# Fitting a nanobody to a TNase-like protein

The binder covers a surface of short helices, loops and neighboring strands, where exposed hydrophobic side chains lie among arginines. This surface belongs to a TNase-like domain-containing protein from Aminivibrio sp., and the binder is a nanobody (VHH).

Target sequence: MEEAARSGAGLWSRSENRIFNPSQVWSEATVLAGSFVTVRMTLERVEERGRRILLSQGRLTVTAYRNSRTEALLGLRKGDRVTVRGKLVLSPRGCEIPVASFLQVSRDSDG

Starting nanobody: EVQLVESGGGLVQAGESLRLSCAASGSTSNILYIGWYRQPPGKQREGVAAIVKDGELVYAESVKGRFAISKANAKNTVYLQMNSLRPEDTAVYYCKVYKNGRDYWGQGTQVTVSS

A model of the two together, with the target as the first chain:
């Protein structure tokens, strides 16, 4: 889903260094949908279901198809604080951020 | 245990190019990826580019088409070619290896791009 309604505001939110937490994402979900966002979250679940990797806190789930670009995500554990950069997508169960590579998810202890 | 030493940072003007090197030593088996991260002034460290174990290259969207990562296997050295540099690329650049669930970082090399 493409955020084209604003003159780059949704696409440029990450360049202005705005960082959301999952509850903020959920409360603003309809406005943020389709935008690239930066979210800091503490993982409550790290799961692999079929060929999908799922990283969750609350109603926010970061999803990836498992391949060579995303396999490093399976090294993350419950309790890890991470910063995620990606496009926000609404789903029936909550909010998702699909990611195509591990570069979109980083541990916050990296400084 | 992996040791990483970055080099090649410096001061350049916008539009110019710079090549960073990362020399890796120590145990290099079972590396899942090796790559580059950067920390702009006052901002969080972010991923730039990486080579995963099967040789596939991964780039952050902000650098695609301008930066190229490569590896010289005989030298255990990873390069980051940075073309069309912009002031926004100003950062400390770090080499990183991810191996056996652990991160190994270099000391960083400063890149400053003046307008």
């Amino acid at each position: 889903m493409e955020e084209a309604a604003r003159s780059g505001a949704g696409l440029w939110s990450r360049s202005e260094n705005r960082i959301f937490n999952p509850s903020q994402v959920w409360s603003e979900a309809t406005v943020l949908a389709g935008s690239f966002v930066t979210v800091r979250m503490t993982l409550e679940r790290v799961e692999e279901r079929g060929r999908r990797i799922l990283l969750s806190q609350g109603r926010l789930t970061v999803t990836a198809y498992r391949n060579s670009r995303t396999e490093a995500l399976l090294g993350l554990r419950k309790g890890d604080r991470v910063t995620v950069r990606g496009k926000l997508v609404l789903s029936p169960r909550g909010c998702e951020i699909p990611v195509a590579s591990f570069l979109q998810v980083s541990r916050d202890s990296d400084g | 245990e992996v040791q990483l030493v970055e080099s090649g940072g410096g001061l350049v003007q916008a539009g110019e190019s710079l090549r960073l090197s990362c020399a890796a030593s120590g145990s290099t088996s079972n590396i899942l990826y090796i790559g580059w991260y950067r920390q702009p002034p006052g901002k969080q460290r972010e991923g730039v580019a990486a080579i995963v174990k099967d040789g596939e290259l991964v780039y952050a969207e902000s650098v695609k088409g301008r930066f190229a990562i490569s590896k010289a296997n005989a030298k255990n050295t990873v390069y980051l070619q940075m073309n069309s540099l912009r002031p926004e690329d100003t950062a400390v650049y770090y080499c990183k290896v991810y191996k056996n669930g652990r991160d190994y970082w270099g000391q960083g090399t400063q890149v400053t791009v003046s307008s």

All structures and outcomes here are computed predictions, and real binding may differ. Numbering is sequential along each chain, not by an antibody scheme. Each step makes mutations in the baseline, the best nanobody so far.

## The CDR3 edge

Step 1. The binder's G101, in CDR3, has no steady target contact. What does G101K do?

Result: It is predicted to improve binding and joins the baseline. K101 lies near the target's like-charged R77, which does not explain the gain. Elsewhere, binder Q44 gains hydrogen bonds to target R40, T83 and D108, while binder Y98 loses contact with target A72.

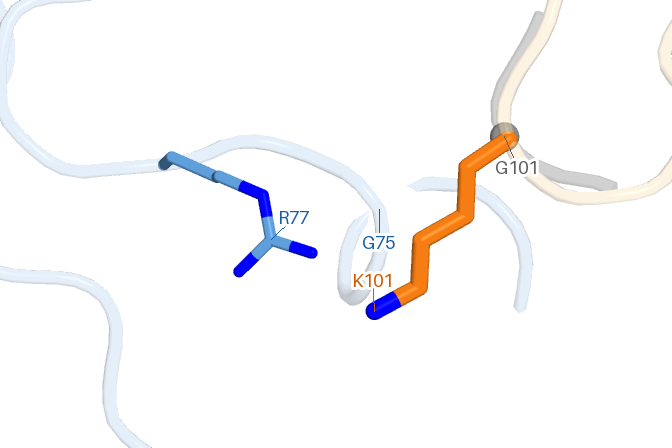
G101K beside target G75 and R77, with the old side chain gray, the new one orange and target residues blue. The close-ups each come from a single predicted structure, whose polar contacts are dashed; only those that persist from model to model count as bonds in the text.

Step 2. The binder's K101 sits close to target R77. How does K101H compare?

Result: Predicted affinity is lower, so lysine stays. H101 touches and hydrogen-bonds to target R77 and G75, while binder Q44 loses its bonds to T83 and D108. Better-looking local contacts need not make a better design.

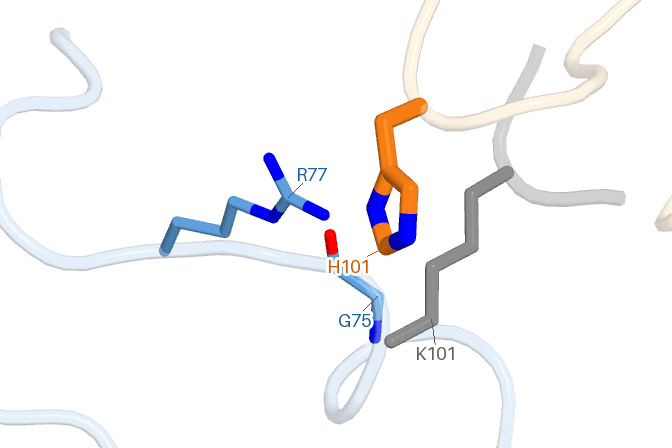
K101H beside target G75 and R77.

## The central face and its rim

Step 3. The binder's Y33, in CDR1, rests against target A72 and F102, and its Y59, in CDR2, grazes L103. What follows from Y33A+Y59W?

Result: The pair is expected to reduce affinity greatly. A33 keeps F102 but loses A72, and W59 remains marginal. Losing the ring at position 33 is the likelier cause, though neither mutation is tested alone.

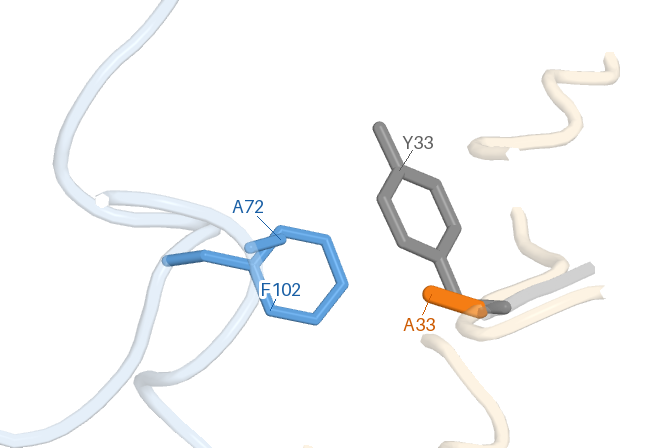
Y33A with target A72 and F102.

Step 4. Binder Y33 covers target A72 and F102, while E56 in CDR2 hydrogen-bonds to target S68 and forms a salt bridge with R69. What about Y33M+E56S?

Result: This is predicted to destabilize the complex severely. The nanobody cannot be placed reliably, perhaps because an aromatic contact and a charge pair disappear together.

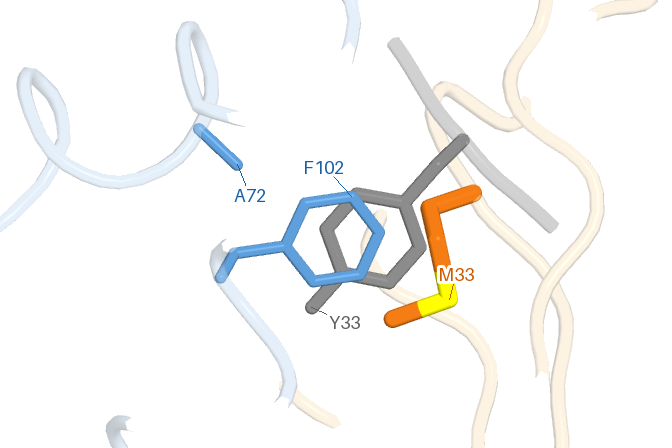
Y33M with target A72 and F102.

Step 5. In CDR2, D54 hydrogen-bonds to target S68, and V58 contacts target R69, S101, F102 and L103. How does D54S+V58L fare?

Result: Predicted affinity is about the same, and the baseline stands. S54 only brushes S68, while L58 keeps R69, F102 and L103. Leucine seems an adequate hydrophobic substitute.

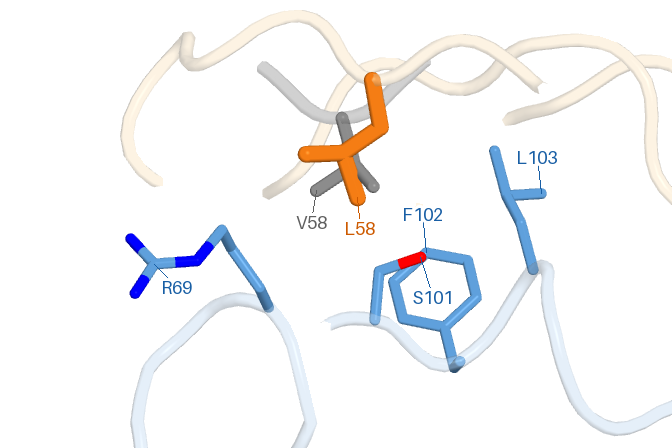
V58L among target R69, S101, F102 and L103.

Step 6. The binder's L32 and Y33 both touch target A72, and Y33 also meets F102. What does L32F+Y33K do?

Result: It is predicted to impair binding badly, leaving no trustworthy arrangement to inspect. A charge beside F102 may be costly, as may extra bulk at binder position 32.

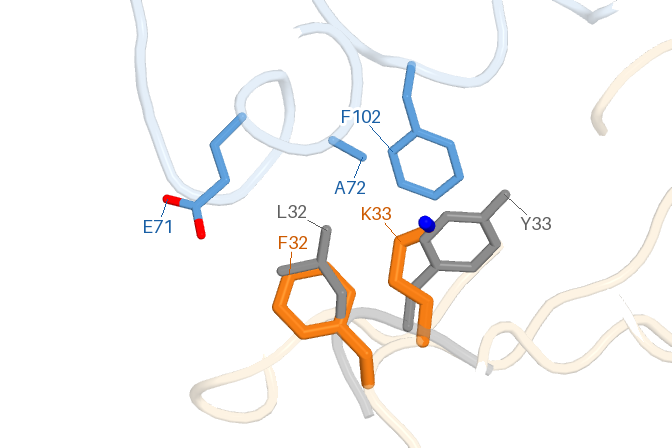
L32F+Y33K near target E71, A72 and F102.

Step 7. V52 in CDR2 lies against target S68, and D103 in CDR3 forms a salt bridge with target R107. What comes of V52Q+D103Y?

Result: Predicted affinity is far lower, and the binding geometry is uncertain. Tyrosine cannot supply the salt bridge, and glutamine brings a polar group near the hydrophobic patch. Either could be responsible.

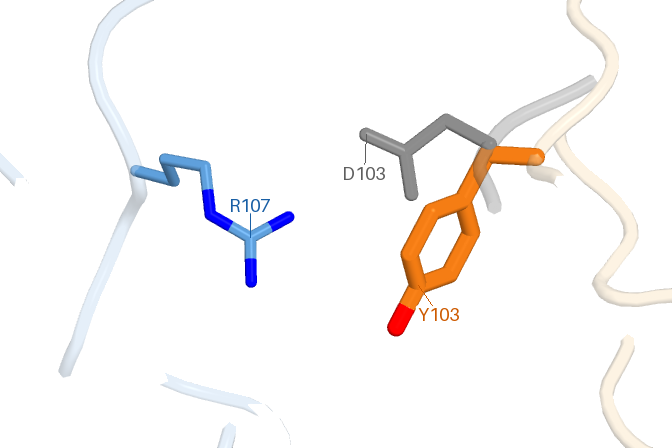
D103Y near target R107, overlaid on the earlier design's pose.

Step 8. The binder's K53 just reaches target E71, and its D54 hydrogen-bonds to S68. How does K53L+D54Y compare?

Result: The pair is expected to reduce affinity sharply. No dependable placement emerges, possibly because this stretch of CDR2 cannot accommodate two bulky, more hydrophobic replacements.

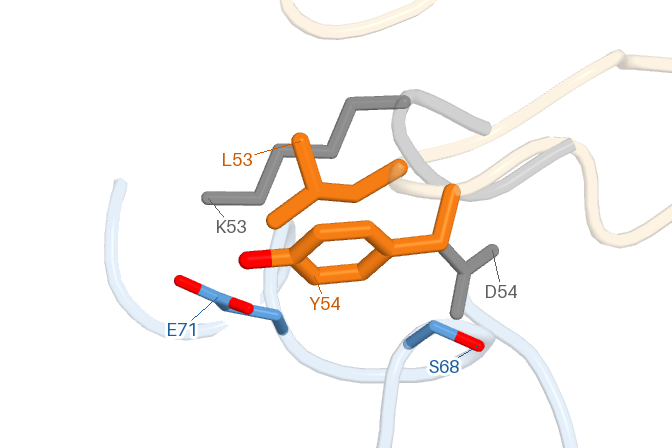
K53L+D54Y near target S68 and E71, overlaid on the earlier design's pose.

Step 9. Binder L32 touches target A72, and binder K101 neighbors R77. What happens with L32K+K101G?

Result: The mutations are predicted to destabilize the complex greatly, and new contacts cannot be assigned. Glycine undoes the favorable mutation of step 1, and a charge beside nonpolar A72 may add to the cost.

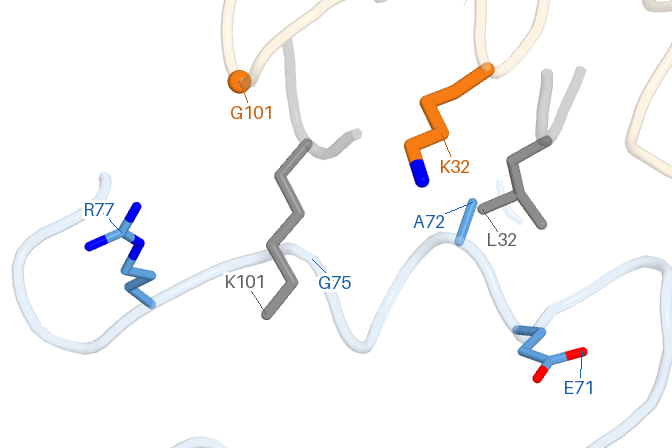
L32K+K101G with target E71, A72, G75 and R77.

Step 10. The small A50 in CDR2 sits against target F102. What does A50M do?

Result: Alone, it is predicted to impair binding severely. The nanobody has no well-defined position, suggesting that methionine crowds the space F102 needs.

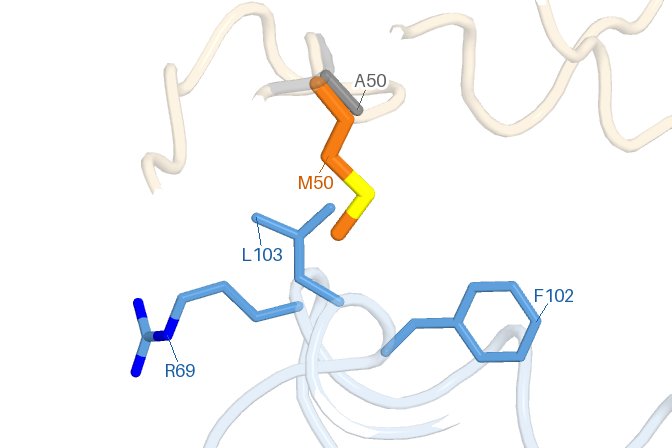
A50M with target R69, F102 and L103.

## CDR3 and CDR1 along the target's helices

Step 11. Y98 in CDR3 lightly touches target G75. How does Y98W fare?

Result: Predicted affinity is lower. W98 contacts target A72 and G75, so its packing does not explain the decline. Binder Q44 loses its bonds to T83 and D108, but that also happens without cost in step 5.

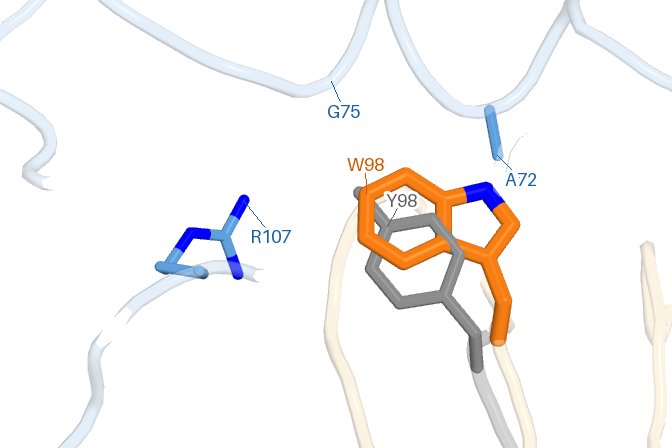
Y98W with target A72, G75 and R107.

Step 12. Binder Y33 spans target A72 and F102, and binder D103 pairs with R107. What follows from Y33H+D103S?

Result: Together they are expected to reduce affinity. H33 retains only F102, S103 has no steady partner, and binder Q44 loses its hydrogen bonds to the target. The smaller ring and the missing salt bridge are both plausible causes.

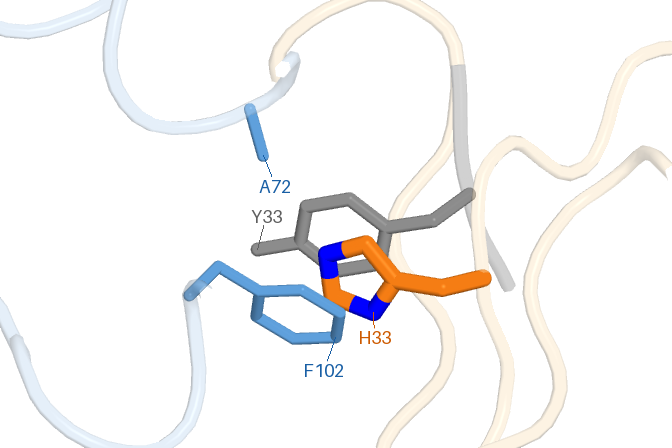
Y33H with target A72 and F102.

## CDR2 around the target's S68 and R69

Step 13. Binder V58 contacts target R69, S101, F102 and L103, whereas N100 in CDR3 has no steady partner. What about V58D+N100G?

Result: This is predicted to impair binding. D58 gains a salt bridge with R69 and a hydrogen bond to S101 but loses F102, and CDR1 loses target A72. Hydrophobic contact may matter more here than charge pairing, though the glycine could also contribute.

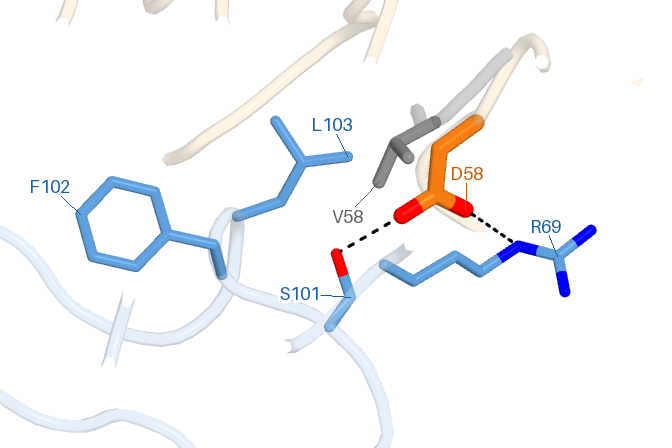
V58D among target R69, S101, F102 and L103.

Step 14. Binder D54 hydrogen-bonds to target S68. What does D54L do?

Result: Predicted affinity is essentially unchanged, and the baseline keeps aspartate. L54 makes no steady contact. As in step 5, the hydrogen bond appears dispensable.

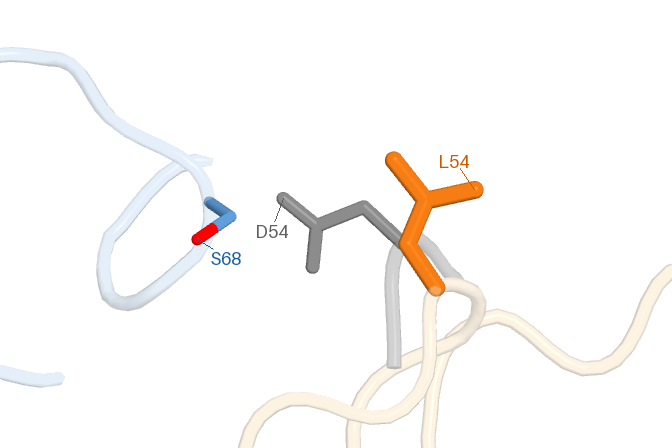
D54L beside target S68.

Step 15. The binder's A50 meets target F102, and its V52 meets S68. How does A50Y+V52L compare?

Result: Predicted affinity is much lower, with no reliable model of the complex. Given step 10, crowding at position 50 is the likely reason.

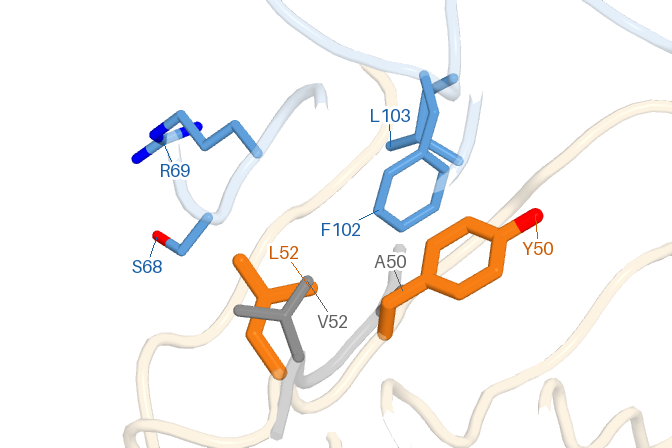
A50Y+V52L with target S68, R69, F102 and L103.

Step 16. I34 in CDR1 has no steady target contact, and binder V52 touches target S68. What comes of I34M+V52L?

Result: The pair is predicted to stabilize the complex, and both mutations enter the baseline. L52 reaches F102 as well as S68, while M34 stays off the target. Binder Y37, Q44 and Y98 gain contacts with target L103, I19 and A72, respectively. Leucine's longer reach may be the benefit, but an indirect effect of M34 cannot be excluded.

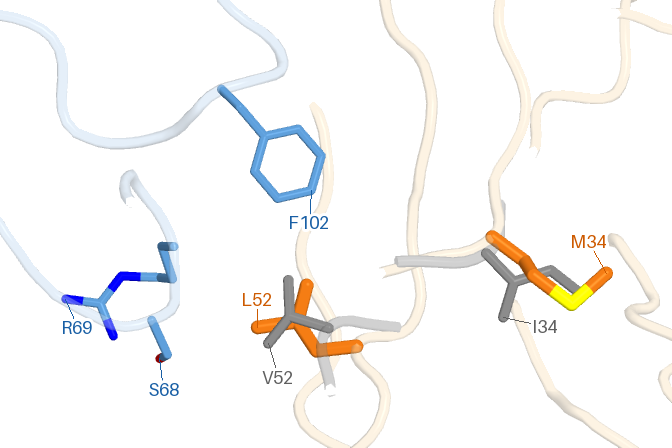
I34M+V52L with target S68, R69 and F102.

Step 17. Binder L32 touches target A72, and binder V58 now contacts R69 and L103. What does L32V+V58I do?

Result: It is expected to enhance affinity, and both mutations are kept. V32 gives up A72, while I58 adds F102. Fuller coverage of F102 is a reasonable explanation, although the two effects are not separated.

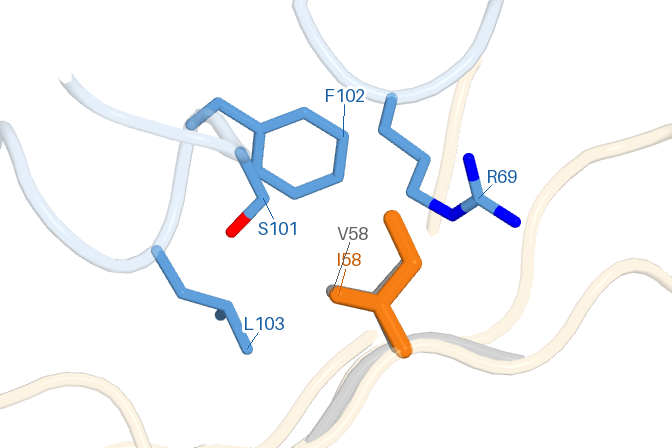
V58I among target R69, S101, F102 and L103.

## The whole interface

The best design carries L32V+I34M+V52L+V58I+G101K. Its predicted affinity is far higher than that of the start, and its interface is modelled with confidence.

Final nanobody: EVQLVESGGGLVQAGESLRLSCAASGSTSNIVYMGWYRQPPGKQREGVAAILKDGELIYAESVKGRFAISKANAKNTVYLQMNSLRPEDTAVYYCKVYKNKRDYWGQGTQVTVSS

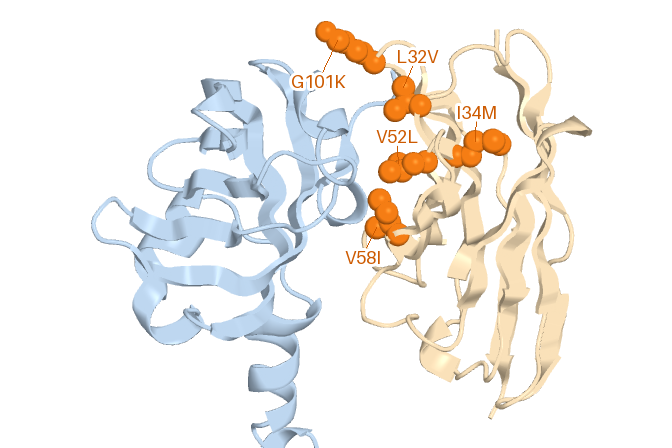
The final complex, with the target pale blue, the binder pale orange and side chains that differ from the start as orange spheres.

The predictions favor a binder that surrounds the target's F102 and L103 with well-fitted hydrophobic groups: tyrosines at 33 and 37, a small alanine at 50, leucine at 52 and isoleucine at 58. Around this center, the binder's acidic E46, E56 and D103 pair with target R85, R69 and R107, respectively, and its Q44 hydrogen-bonds to R40. In CDR3, tyrosine is preferred to tryptophan at 98. Lysine is favored at 101, where it ends up against target G75 with a backbone hydrogen bond to R107.

Binder position 54 tolerates losing its hydrogen bond. The predictions argue most clearly against bulk at 50. On the evidence of paired mutations, they also disfavor replacing Y33, removing the acids at 56 or 103, and putting a charge at 32 or 58.